How does a small protein get a grip on a surface that mixes greasy side chains, charged groups and the exposed backbone of a strand? That was the problem posed by our target, a phage XkdN-like protein from Oscillospiraceae.

The target sequence was: MNSIQAFLNPIPLEPIQAPVSQRYLDEAGNPILWEFRPISHKENEAINRRCMRRDSKGEHFDLQGYKEGLVAASIVYPDLSDAALQEALGTQGDEVKTMKALLPVMGEFAAAYQAACQVNGLLESPGDLLDEAKNASGRA

We started from this 84-residue minibinder: MILKFSFPHEVTDPELREYLELKGARIKGKTVSKIIRVEPSEREEALSDMVQLIIKFGFLWGVDDINIMDFEELTEEEAEAELN

Co-folded model of the target and the binder:
């Protein structure tokens, strides 16, 4: 019989490592792997609020800004809040700008976005999603 | 309250069309929309759910051209007009 104790002793959430860019090398000359962690519900809510827009045409949500915020918030290594890094890049106080300055090539951002989606559980196979949607609608 | 989410995208993949329709979306020309009824206190959760839906299908089907989503509150009459 499972007890409430199982919910008190979860397996720790672990960062993942992913290739993002070939432009940042370690001392052996190998591309550095970047590290990503899941964001909290509070962090996701803060990103959502930052992406809300209102103009003369109504309310809008900045999805590109959300993707950038998700990536920046998910990165553990390199530390986007490092003061020396931000000063060198001219992005003081702005982790999203820091991330974008490090990843100016669109394919690099795409790799980071894939890793951020993976660690946050946003990647599923198309077949599995269709099966779940069909089951929910009673079309199974 | 009645919320309408919409974004511009021309759906060309029949598997994506099926998925979106099963999730309650409507596809008219180059616009995808979804109308839901929620309590006012659920507005932010509904937004978050819709954002996650777009991210999931966008990644899975290679859709990367959705950069902004519109949303608005509809009256009962407006919702009926949209669903006809």
């Amino acid at each position: 019989m499972n007890s409430i104790q199982a919910f008190l002793n979860p397996i720790p959430l672990e960062p993942i490592q992913a290739p993002v860019s070939q432009r940042y090398l370690d001392e052996a000359g190998n591309p550095i792997l970047w590290e990503f962690r899941p964001i909290s519900h509070k962090e996701n809510e803060a990103i959502n609020r930052r992406c809300m827009r209102r103009d003369s045409k109504g309310e809008h949500f900045d999805l590109q800004g959300y993707k950038e915020g998700l990536v920046a918030a998910s990165i553990v290594y390199p530390d986007l809040s490092d003061a020396a890094l931000q000063e060198a890049l001219g992005t003081q106080g702005d982790e999203v700008k820091t991330m974008k300055a490090l990843l100016p090539v669109m394919g690099e951002f795409a790799a980071a976005y894939q890793a951020a989606c993976q660690v946050n559980g946003l990647l599923e196979s198309p077949g599995d999603l269709l099966d779940e949607a069909k089951n929910a609608s009673g079309r199974a | 309250m009645i919320l309408k989410f919409s974004f511009p995208h021309e759906v060309t993949d029949p598997e994506l069309r099926e998925y979106l329709e099963l999730k309650g979306a409507r596809i008219k020309g180059k616009t995808v929309s979804k109308i839901i009824r929620v309590e006012p206190s659920e507005r932010e959760e509904a937004l978050s759910d819709m954002v996650q839906l777009i991210i999931k299908f966008g990644f899975l089907w290679g859709v990367d051209d959705i950069n902004i989503m519109d949303f608005e509150e509809l009256t009962e009459e407006e919702a009926e007009a949209e669903l006809n």

All structures and effects here came from computation, and none from experiment. In the starting model, the binder's first helix lay against target L129, L130 and A133, its second helix ran across target F61, Y66 and L122, and its fourth strand paired with the target strand around E59 to F61. Each round was built on, and compared with, the best design so far, which I'll call the baseline.

In the first round, variant F71->N behaved as a severely compromised binder in the predictions. On the binder's fourth strand, F71 had rested against target M52, E59 and H60 and made a backbone hydrogen bond to E59. Asparagine only grazed E59. Losing the nonpolar contact probably loosened the strand pairing too, and F71 stayed.

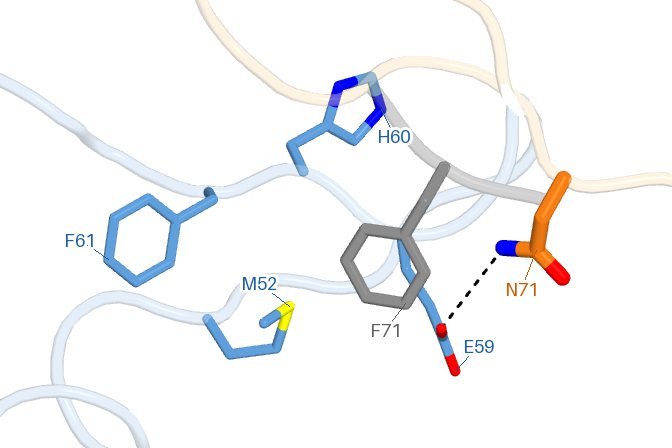
F71->N is shown with the old side chain in gray, the new one in orange, and target M52, E59, H60 and F61 in blue. Dashes in these pictures mark polar contacts in a single prediction; only those that persist from model to model count as bonds in the text.

For Y19->A, on the binder's first helix, the model expected binding to hold. Tyrosine had covered target L129, L130 and A133, whereas alanine reached only L130. Binder E18 also left L130, but binder K56 and F57 picked up target E124 and L129, respectively, which may have compensated. The baseline was unchanged.

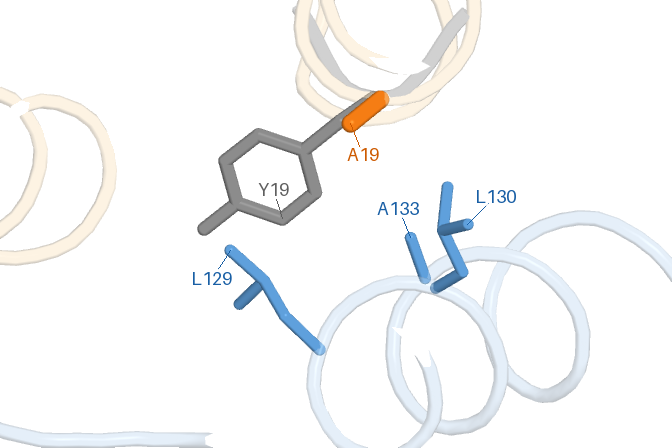
Y19->A is shown beside target L129, L130 and A133.

Our calculations indicated that I55->G strongly disfavored complex formation. From the binder's second helix, isoleucine had nestled against target Y66 and L122; with glycine, the binder could not be placed reliably. Glycine offers no side chain to bury and tends to destabilize helices, and either effect could have contributed. I55 was retained.

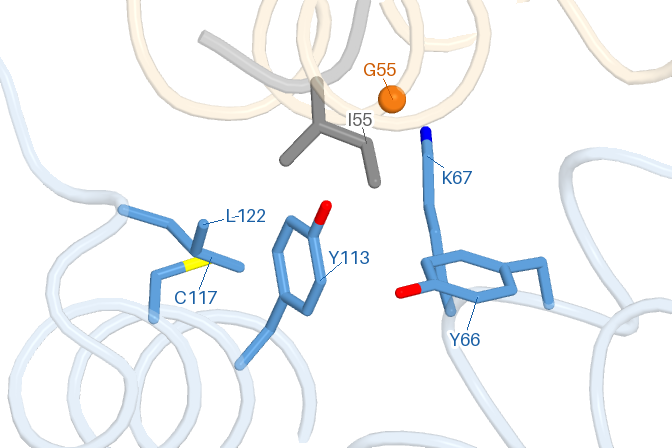
I55->G appears among target Y66, K67, Y113, C117 and L122.

The paired substitutions I54->V and F71->I were predicted to boost affinity. On the second helix, the shorter valine kept only a trace of the contact with target L63. On the strand, isoleucine gave up packing against target E59 and H60 but preserved the M52 contact and the backbone bond to E59. Its branched, nonpolar side chain suits a strand, though we cannot assign the gain to either substitution alone. Both entered the baseline.

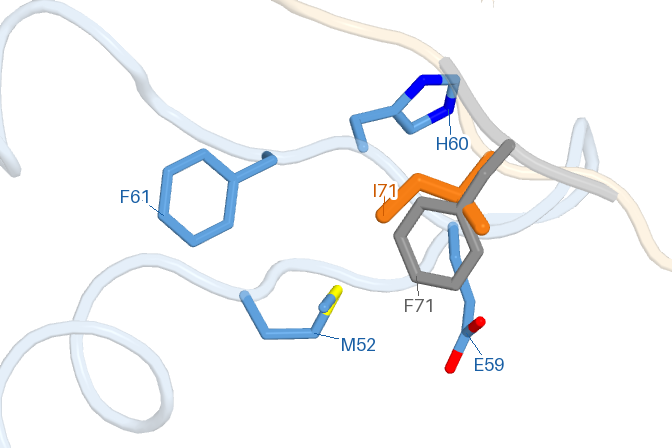
F71->I is shown with target M52, E59, H60 and F61.

With R43->K and N67->H, the modelled interaction was undisturbed. Lysine, on the second helix, maintained the salt bridge to target E59, although it approached the like charge of target R54. Histidine, in a binder loop, kept the backbone bond to target L63 and lost the contacts with Q64. Added packing from the first helix may have offset this. Neither substitution was kept.

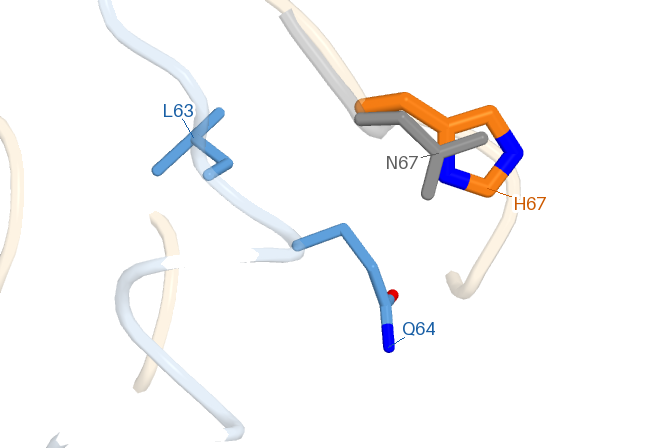
N67->H appears next to target L63 and Q64.

The variant carrying L47->M and F59->M, both on the second helix, was computed to bind about as well as the baseline. Position 47 exchanged target N48 and F61 for M52, while methionine at 59 touched the same target residues as phenylalanine had: Y113, Q114, C117 and L123. One set of greasy contacts apparently stood in for another, and the baseline remained.

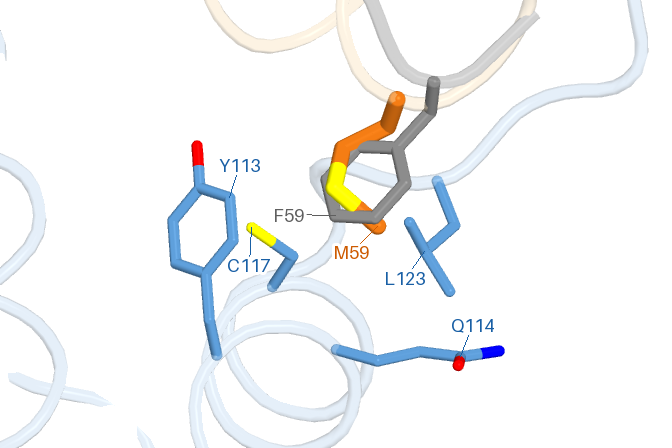
F59->M is shown among target Y113, Q114, C117 and L123.

For R43->P with D70->T, the model expected little change in binding. Proline forfeited the salt bridge to target E59. Threonine, on the fourth strand, hydrogen-bonded to target H60 as aspartate had, and also leaned against it. Either the salt bridge was worth little or the new packing made up for it. The pair was not carried forward.

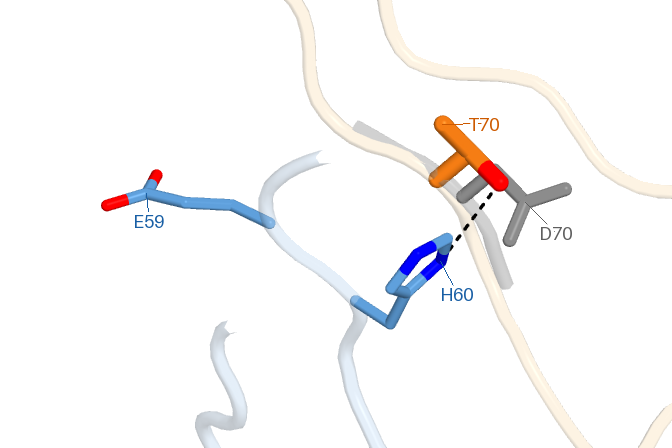
D70->T appears beside target E59 and H60.

Our calculations indicated that I68->T with M69->R heavily disfavored the complex. Binder I68 had touched target D62, while binder M69 had lain against target F61 and L63 and bonded to the F61 backbone. Afterward, no trustworthy arrangement emerged. Placing a charge on that nonpolar patch was a plausible cause, but the two strand substitutions came together, and both were dropped.

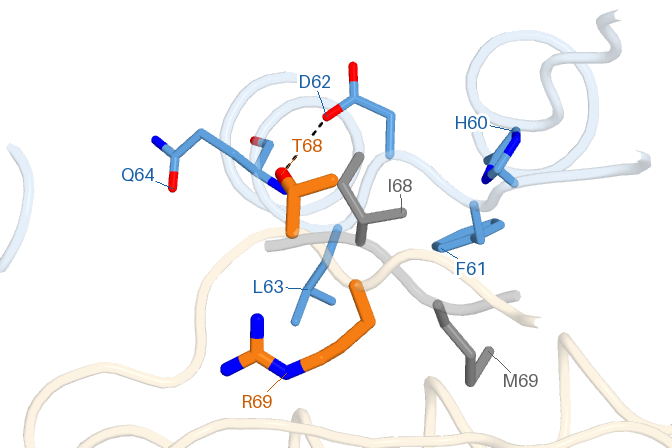
M69->R and I68->T are shown along target H60, F61, D62, L63 and Q64.

The Q52->T substitution, on the second helix, spared predicted affinity. Glutamine had rested on target L122, which the shorter threonine scarcely reached. That helix shed some other contacts while the first helix gained some, perhaps an even trade. The baseline kept Q52.

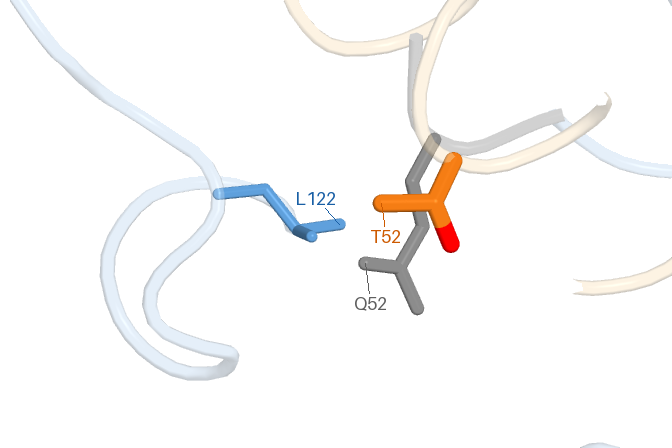
Q52->T appears opposite target L122.

Due to V51->F, the computed interaction was badly undermined. Valine, on the second helix, had fitted against target F61, L63 and Y66. Phenylalanine kept only F61 of these and extended to target N48. The binder shifted, and its Q52 and I55 came away from target L122, suggesting that the ring was too big for the space. V51 stayed.

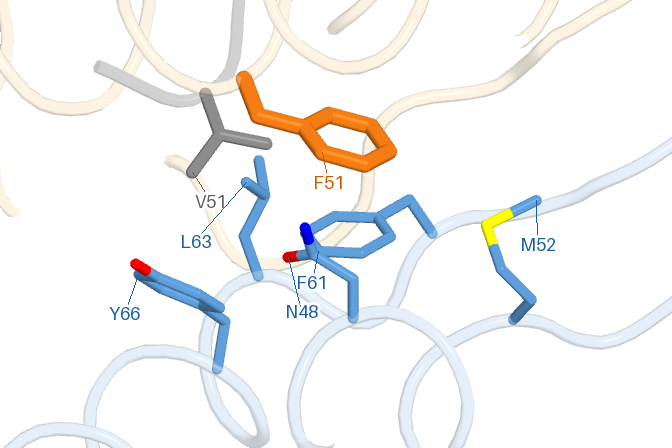
V51->F is shown with target N48, M52, F61, L63 and Y66.

Variant K23->Q behaved, in the model, as a binder equivalent to the baseline. In this round, neither lysine nor glutamine made a lasting contact with the target from this first-helix position, so there was presumably little to lose by removing the charge. The substitution was set aside.

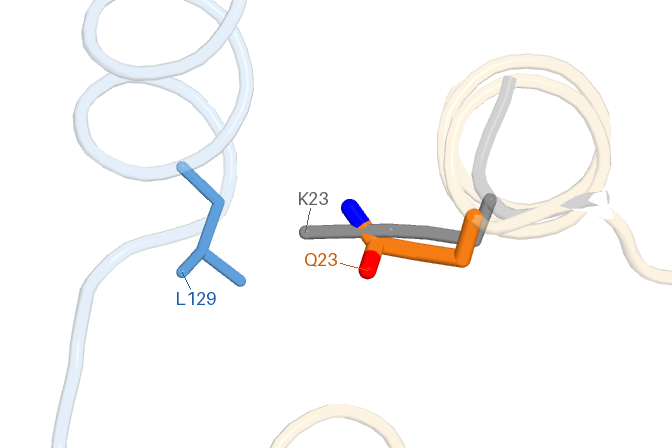
K23->Q is shown with target L129.

For M69->W, the model expected binding to fall. Tryptophan preserved both the backbone bond and the packing with target F61, but target L63 lost contact with this position and with binder V51. A flexible methionine may settle across F61 and L63 more easily than a broad, rigid ring can. M69 remained.

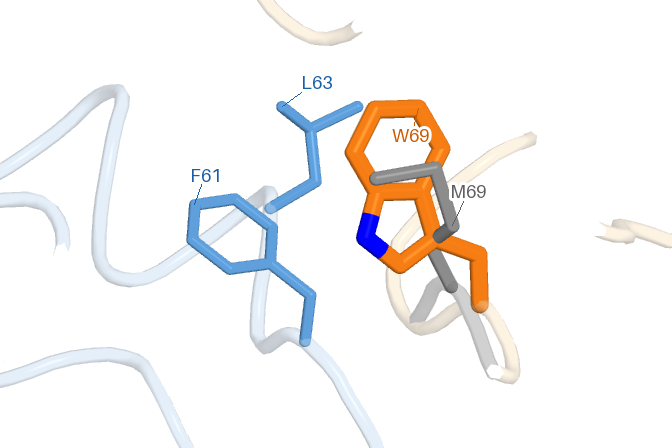
M69->W appears beside target F61 and L63.

Our calculations indicated that V51->T was neutral toward complex formation. Threonine has nearly the shape of valine, and it met the same target residues, F61, L63 and Y66. Set beside the phenylalanine result, this suggested that size mattered more here than a strictly nonpolar surface. The baseline kept valine.

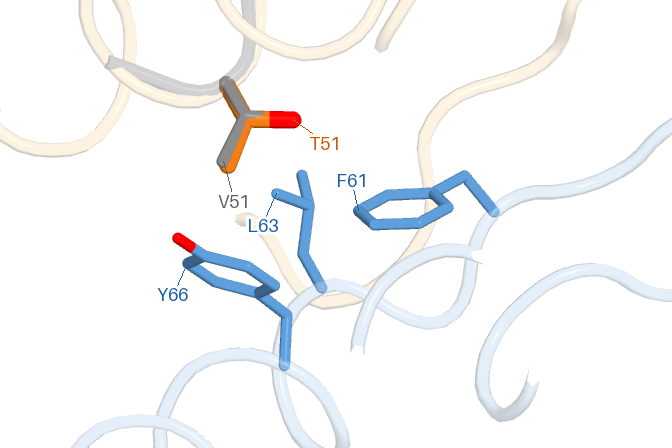
V51->T is shown among target F61, L63 and Y66.

The Q52->I substitution left predicted affinity about where it was. Like threonine, isoleucine merely brushed target L122, where glutamine had made fuller contact. With three different side chains faring alike, this binder position seemed permissive, and the baseline stood.

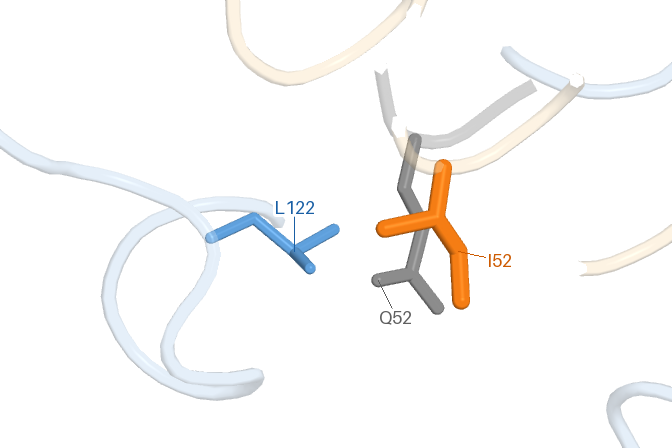
Q52->I appears near target L122.

Due to F59->N, the modelled interaction was reinforced. Phenylalanine had spread over target Y113, Q114, C117 and L123. Asparagine kept only L123 of these, but hydrogen-bonded to the backbone of target L122. Loops often leave backbone groups free to take a partner, and satisfying one may have been worth more than the lost packing, which methionine had merely reproduced. N59 joined the baseline.

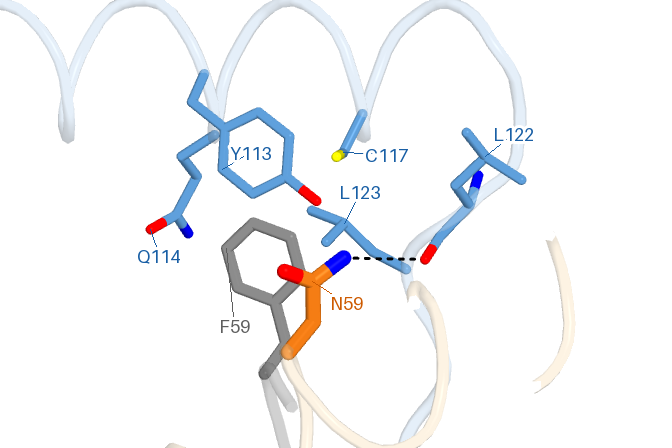
F59->N is shown with target Y113, Q114, C117, L122 and L123.

The variant combining R37->P and I55->E was predicted to be a much poorer binder. Position 37, on the third strand, had no stable target contact before or after. Glutamate at 55 stayed against target Y66 and K67 and hydrogen-bonded to Y113, but lost L122. Burying a carboxylate is costly, yet proline could also have disturbed the binder's own sheet, so the blame could not be apportioned. Neither was kept.

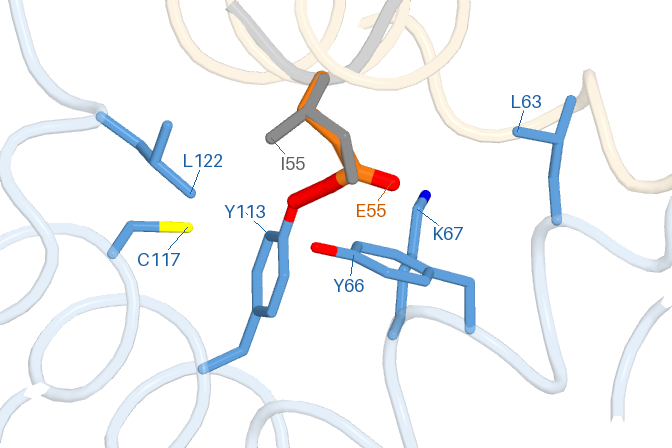
I55->E appears among target L63, Y66, K67, Y113, C117 and L122.

For K23->M with I68->E, the model expected binding to hold. Methionine touched target A133, as lysine did in this baseline. Isoleucine at 68 had only skimmed the target strand, whereas glutamate lay against target H60 and formed a salt bridge with R53. Such bridges often do little more than repay the cost of shedding water, which may explain the tie. The baseline did not move.

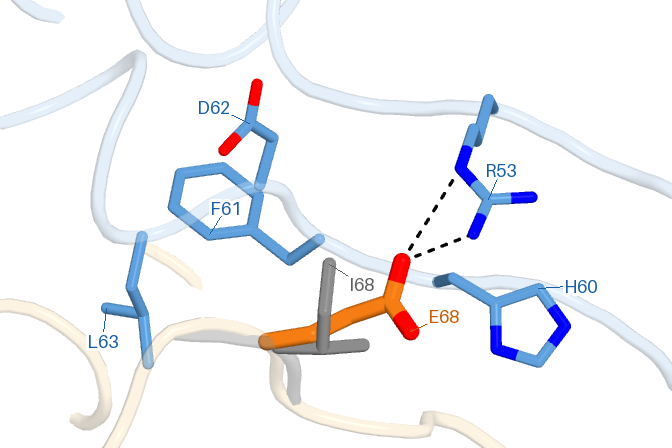
I68->E is shown with target R53, H60, F61, D62 and L63.

Our calculations indicated that V51->M sharply disfavored complex formation. Methionine retained valine's contacts with target F61 and Y66 and, like phenylalanine, reached N48. Meanwhile binder S48 lost its hydrogen bond to target N44, and binder I55 left target K67 and Y113. Even flexible bulk seemed to keep the helix from seating properly, and V51 was retained.

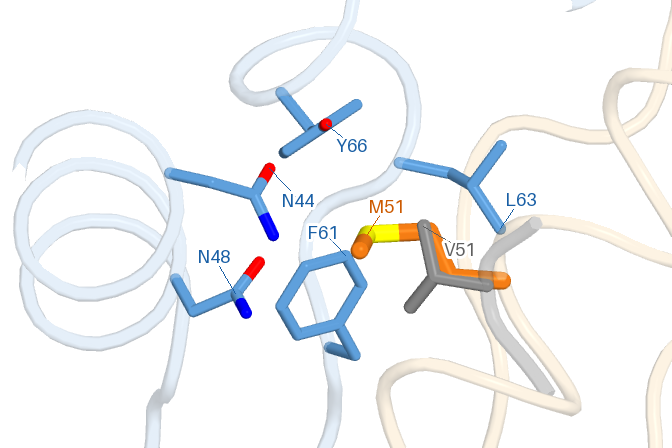
V51->M appears among target N44, N48, F61, L63 and Y66.

The L60->A substitution, on the second helix, boosted predicted affinity. Leucine had contacted target S125, P126 and L129, and alanine kept only P126. However, binder W61 now settled onto target P126 and L130, and binder K56 reached target L129. The smaller residue probably let its neighbors close in, outweighing lost contacts with target Y113 and L63. A60 was carried forward.

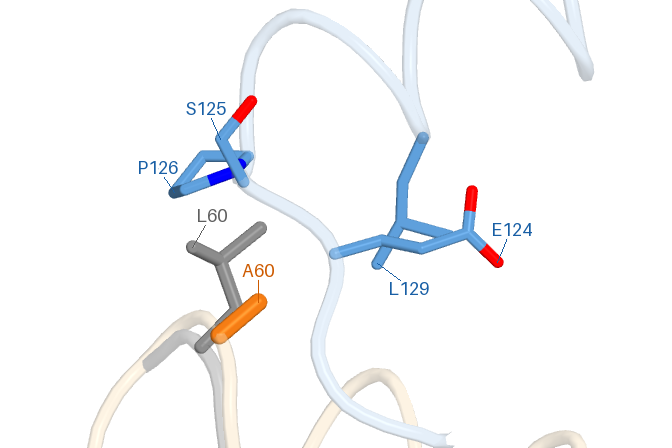
L60->A is shown beside target E124, S125, P126 and L129.

The best design of the series thus carried I54->V, F59->N, L60->A and F71->I. It was predicted to bind far better than the start, and its interface was modelled with confidence.

Its sequence was: MILKFSFPHEVTDPELREYLELKGARIKGKTVSKIIRVEPSEREEALSDMVQLVIKFGNAWGVDDINIMDIEELTEEEAEAELN

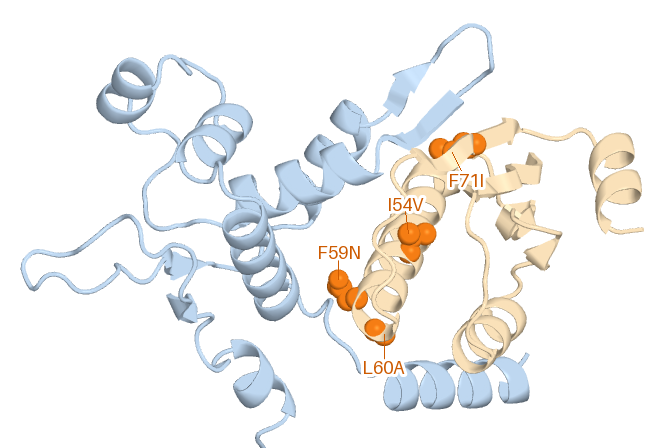
The final complex is shown with the target in pale blue, the binder in pale orange, and the side chains that differ from the start as orange spheres.

So what did this target want from a binder? Along the second helix, the predictions favored a small, branched residue at 51 against target F61 and Y66, and a nonpolar isoleucine at 55 against target Y66 and L122. Farther along, they favored asparagine at 59, bonding to the target's loop backbone, and a small alanine at 60, with binder K56 and W61 packing alongside. On the fourth strand, they favored intact backbone pairing with target E59 and F61, supported by methionine at 69 and a hydrophobic residue at 71 over target M52.

Binder positions 19, 23, 43 and 52 appeared tolerant of the substitutions tried. The predictions argued against extra bulk at 51, glycine at 55, tryptophan at 69 and asparagine at 71. They also cautioned against charge at 55 or 69, though less firmly, since each charge arrived with a second substitution.